Scientist: The starting design is a 90-residue minibinder against a bacterial DUF3303 domain-containing protein.

The target is: MLFTFSWTHTPAARDVTIKQFMATGGMPPAGIDMLSRYHNVDGTGGFAICQSTDAAALASWALDWNGLIDIKIVPIMDDETISGVLGPRFA

The binder is: SEALIQRYLREYLRFVRRHRGEGRRGREAARAKGLELMERFEDPDDAYAFFWRASLALFDAGLPDFARELVLAYKEYMRRWRARRRRAAQ

In silico complex, binder last:
Amino acid sequence: MLFTFSWTHTPAARDVTIKQFMATGGMPPAGIDMLSRYHNVDGTGGFAICQSTDAAALASWALDWNGLIDIKIVPIMDDETISGVLGPRFA
Amino acid sequence: SEALIQRYLREYLRFVRRHRGEGRRGREAARAKGLELMERFEDPDDAYAFFWRASLALFDAGLPDFARELVLAYKEYMRRWRARRRRAAQ
């Protein structure tokens, strides 16, 4: 299942957040495959496209960060998957 | 386990201290050692916990180049772990 793992920076945690990212590369735990990652040009946040079937791994990754930055995890679909949802409705 | 994570963390940080004055050779040795220690964990969540704590400790000790090497080691560890899981599922 595909997810967005997105974050929004806060001014209060800026230095600690930068340190943690520089130290760890922002790498996820084993249950998550980070396919791509993008950072907003204005430095306000970003998002990663991830694949996982492990809700506990996603929660653990969020907990590594959500004391510092605002995290949002959203399940998403590619075109093939959404076509499979919509197709039966128009058969 | 937590005890194994702490043991490998001490072993790794001691290894880095011995090699930090060796330039590229020391950094390459630290990457290889980090990968070796991660591979010893049965549970990849413990390997992740080790990686996380070691990378932060290295950065705090003023060794960001070694923290970067450990990130590269963790990337390779994860690549190998996924490959093993795919073979086991066949």

How does it sit?

Colleague: All structures and binding changes here are predictions, not measurements. Binder helices 3 and 4 cover the target from helical K19 through the loop containing M27 and A30 to strand residue D33, and also reach target D64. Hydrophobic packing is flanked by salt bridges from binder D60 and R82 to target K19 and D33, respectively.

Scientist: Binder H19 has no stable contact, while W52 lies against target Q20, T24, D64 and W65. Does H19->R/W52->K weaken binding?

Colleague: It is predicted to strengthen it, in fact, and becomes the incumbent. R19 stays off the target, K52 forms a salt bridge with target D64, and binder Y48 and S55 gain hydrogen bonds to the target backbone at M27 and A23. Charge pairing plausibly helps, though neither mutation is isolated.

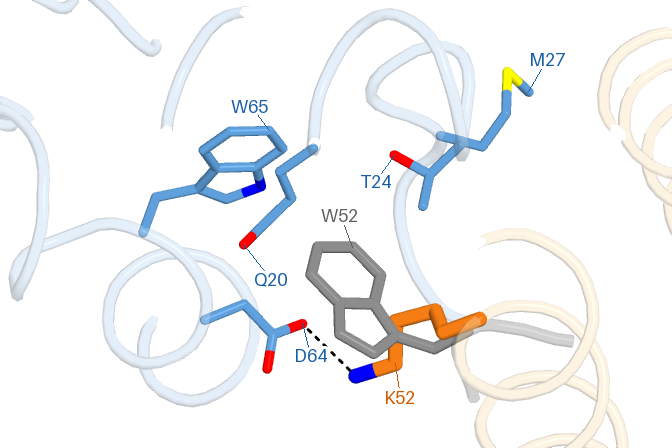
W52->K, old side chain gray and new orange, with target Q20, T24, M27, D64 and W65 in blue. Dashes in these pictures mark polar contacts in a single prediction; some don't hold up in repeat predictions, and the text doesn't count them.

Scientist: Binder F59 rests on target K19, M22 and A23, and V71 on target T24 and G25. Is F59->Y/V71->F an improvement or a liability?

Colleague: A severe predicted liability. No reliable bound arrangement emerges. The added hydroxyl or the larger residue at 71 might crowd the interface.

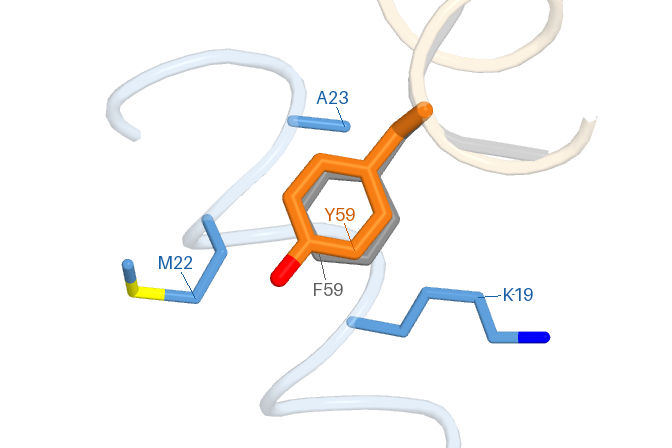
F59->Y beside target K19, M22 and A23.

Scientist: Binder A67 only grazes target A23. Would A67->G make a poorer binder?

Colleague: Yes, a poorer one, as modelled. G67 has no lasting contact. Binder V71 gains packing on target M27, but Y48 loses it, and S55 loses its hydrogen bond. Glycine may loosen helix 4.

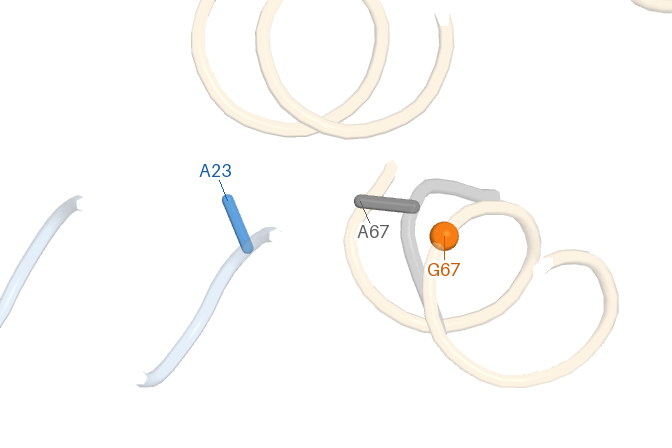
A67->G beside target A23.

Scientist: Binder Y74 and K75 both touch target M27, and Y74 hydrogen-bonds to target P28's backbone. Changing them along with A67, is A67->E/Y74->E/K75->P tighter or looser?

Colleague: Far looser by prediction, with no dependable placement. Proline could break helix 4, and glutamate lacks tyrosine's ring, but the effects cannot be separated.

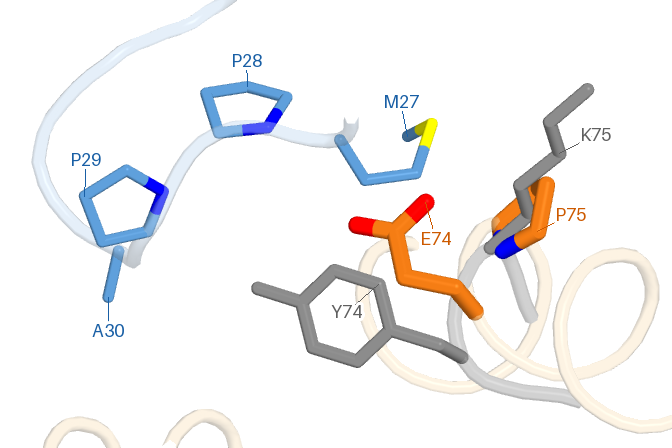
Y74->E/K75->P laid onto the earlier design's pose, with target M27, P28, P29 and A30.

Scientist: Does F59->W, enlarging the ring against target K19, M22 and A23, weaken binding?

Colleague: No, predicted binding is about equivalent, so F59 stays. Tryptophan meets the same residues, apparently gaining nothing from its size.

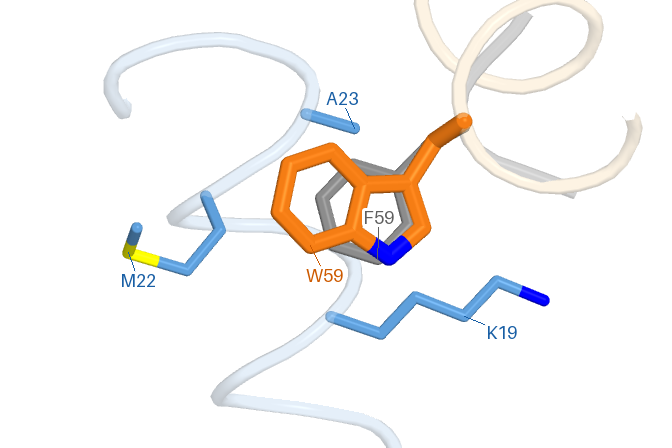
F59->W beside target K19, M22 and A23.

Scientist: Binder D60 pairs with target K19. Does D60->Q help or hurt?

Colleague: It is expected to hurt. Q60 makes no persistent contact, and binder L56 slips off target A23. Losing the charge pair is the likely cost.

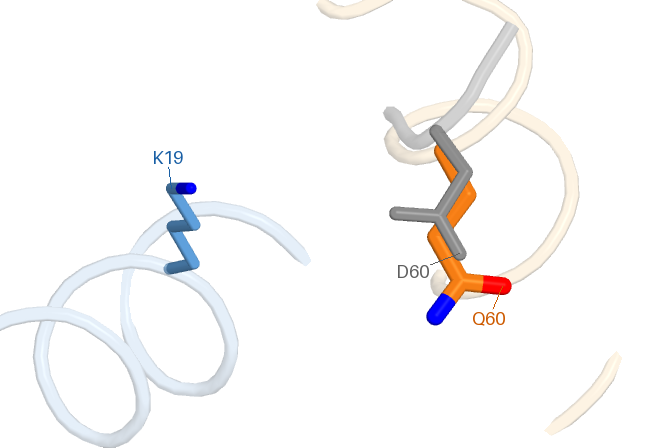
D60->Q beside target K19.

Scientist: Binder M78 leans on target A30. Suppose M78->L were present. Would binding be poorer?

Colleague: No, it is computed to be better, and this mutant becomes the incumbent. L78 also touches target A30, so the contacts don't explain the gain.

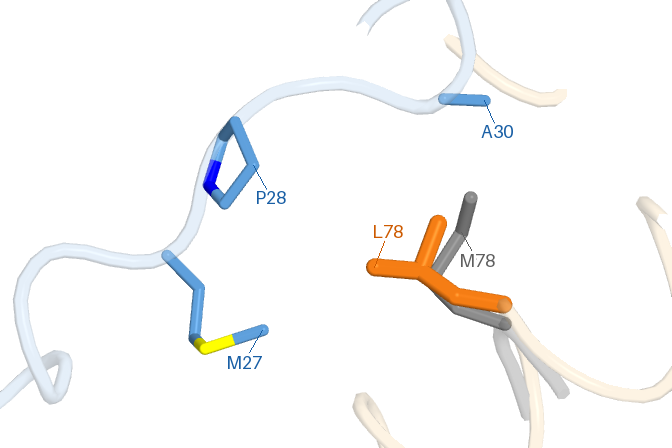
M78->L beside target M27, P28 and A30.

Scientist: Y74->D replaces the tyrosine on target M27 and P28. Is that tighter or looser than the incumbent?

Colleague: Much looser, in the prediction. D74 only brushes target M27 and loses the backbone bond. Binder Y48's packing on that methionine and S55's hydrogen bond also go. A short, charged side chain seems ill suited to covering methionine.

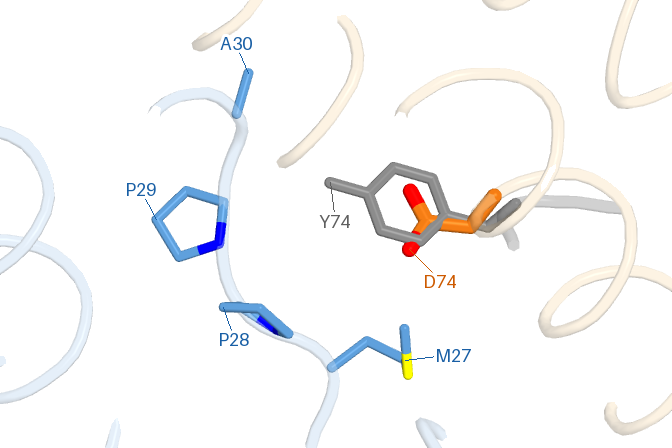
Y74->D beside target M27, P28, P29 and A30.

Scientist: Might F59->K, replacing the ring on target K19, M22 and A23, make a weaker binder?

Colleague: Yes, it is predicted to be far weaker, with no trustworthy pose. Lysine probably sacrifices hydrophobic packing and may repel target K19.

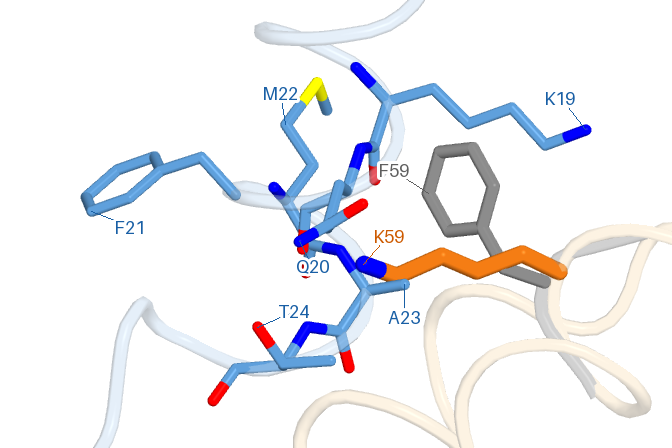
F59->K laid onto the earlier design's pose, with target K19 through T24.

Scientist: Binder Y8, in helix 1, makes no regular target contact. Is Y8->L a benefit or a liability?

Colleague: Neither; it is modelled as roughly neutral and is not kept. L8 also stays clear of the target, which probably explains it.

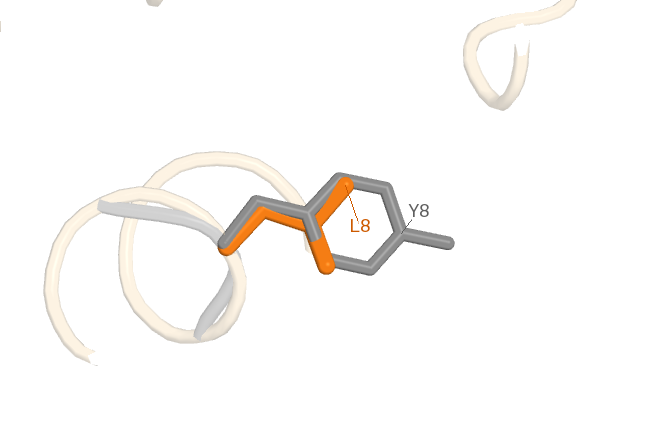
Y8->L, with no target residue close enough to draw.

Scientist: Binder P44 touches target A30, and F59 still covers target K19, M22 and A23. Would P44->H/F59->L bind more poorly?

Colleague: Yes, according to the prediction. Both replacements keep those partners, and binder K52 adds packing on target T24, so contacts don't account for the decline. Either mutation could be responsible.

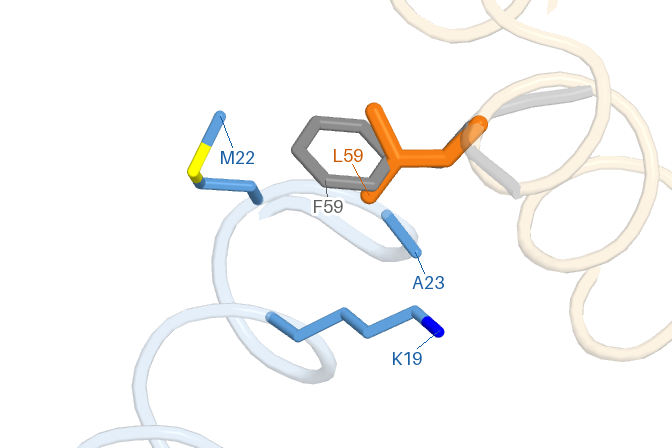
F59->L beside target K19, M22 and A23.

Scientist: With binder L78 now present, is F59->W, on that same patch, tighter or looser?

Colleague: Neither; computed affinity roughly matches the incumbent's, and F59 stays. W59 keeps the same partners, while binder V71 loses target G25. The patch seems to accept either ring.

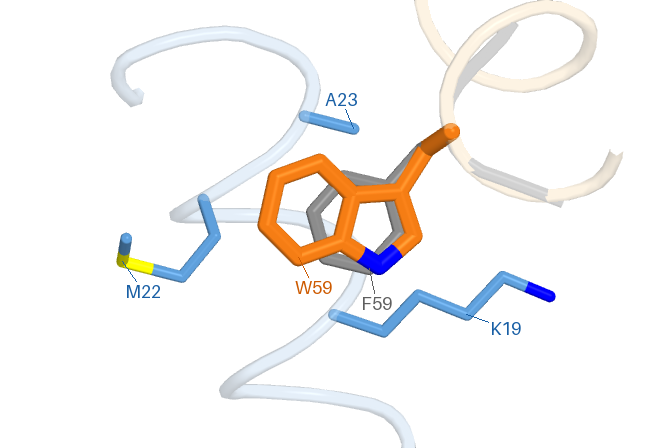
F59->W with target K19, M22 and A23.

Scientist: Binder S55 hydrogen-bonds to target A23's backbone, L56 touches target K19 and A23, and L78 touches target A30. Does S55->G/L56->F/L78->A weaken binding?

Colleague: No, predicted binding is stronger, making this the incumbent. G55 only skims target A23, but F56 spreads across target K19, Q20, A23 and T24, and A78 retains target A30. Binder K52 and V71 gain target T24 and M27, respectively, and Y74 bonds to the backbone of target A30, which binder P44 leaves. Smaller side chains may let the helices settle while the ring covers more surface, but no single mutation can take the credit.

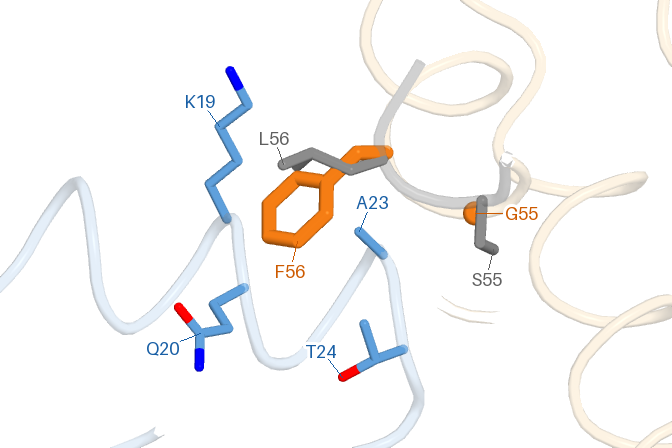
S55->G/L56->F beside target K19, Q20, A23 and T24.

Scientist: Does D60->S, at the salt bridge to target K19, improve binding or harm it?

Colleague: It is predicted to harm it greatly, leaving no convincing pose. Like the glutamine result, this suggests the negative charge matters.

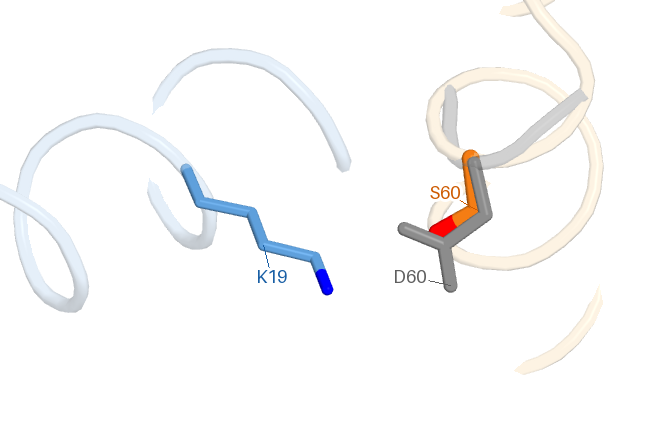
D60->S laid onto the earlier design's pose, with target K19.

Scientist: Binder Y48 lies along target M27, P28 and P29, hydrogen-bonding to target D64 and M27's backbone. Would Y48->I make a poorer binder?

Colleague: Yes, a far poorer one, as computed. I48 keeps only target P29. Binder K52 loses target T24, and R82 loses its bond to target I32's backbone. Isoleucine presumably cannot replace tyrosine's reach and hydroxyl.

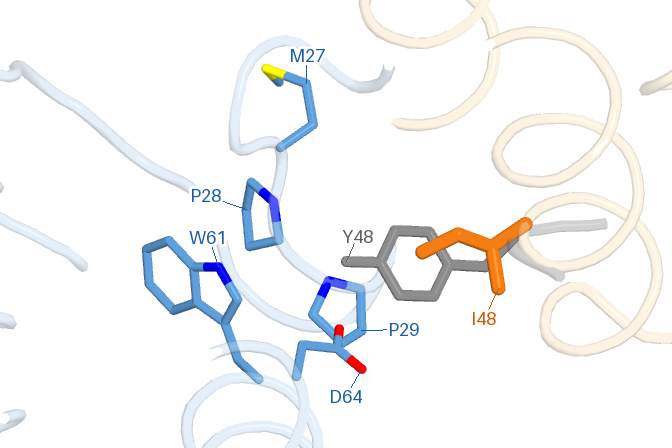
Y48->I beside target M27, P28, P29, W61 and D64.

Scientist: And Y48->V, replacing that same link between the target's loop and D64: tighter or looser?

Colleague: Far looser in the model, with no credible placement. Valine is shorter still, and likely leaves both the packing and the hydrogen bonds unmet.

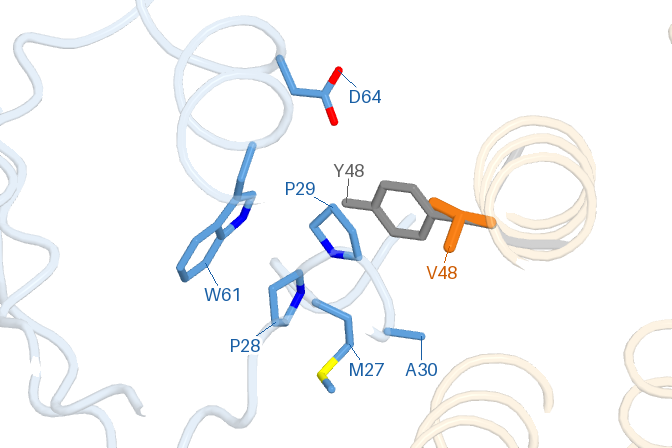
Y48->V laid onto the earlier design's pose, with target M27 through A30, W61 and D64.

Scientist: Which design is best overall?

Colleague: The one carrying H19->R/W52->K/S55->G/L56->F/M78->A. It is predicted to bind far better than the start, with a confidently modelled interface.

Its sequence is: SEALIQRYLREYLRFVRRRRGEGRRGREAARAKGLELMERFEDPDDAYAFFKRAGFALFDAGLPDFARELVLAYKEYARRWRARRRRAAQ

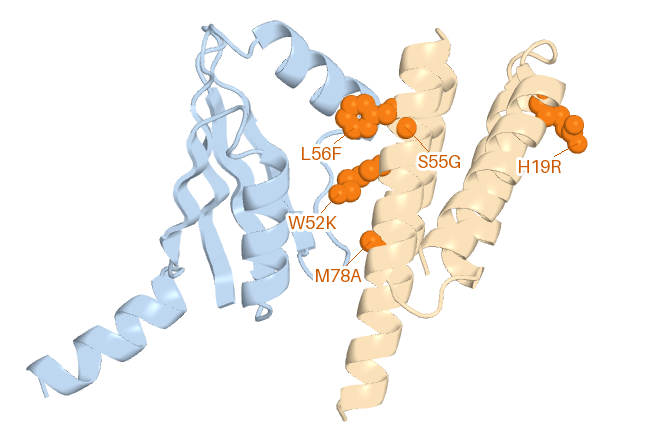
The final complex, target pale blue and binder pale orange, with side chains that differ from the start as orange spheres.

Scientist: What does this target want from a binder?

Colleague: The predictions favor tyrosines at binder 48 and 74, which cover target M27 and hydrogen-bond to its loop's backbone. They favor phenylalanine or tryptophan at 59 against the target helix, and aspartate at 60 opposite target K19. Lysine at 52, facing target D64, and phenylalanine at 56 with glycine at 55 and alanine at 78 are supported only within combined mutants. On its own, leucine beats methionine at 78. Binder F51, W81 and R82 also contact the target but are untested.

The predictions argue against removing the charge at 60, and against lysine at 59, aspartate at 74, isoleucine or valine at 48, and glycine at 67.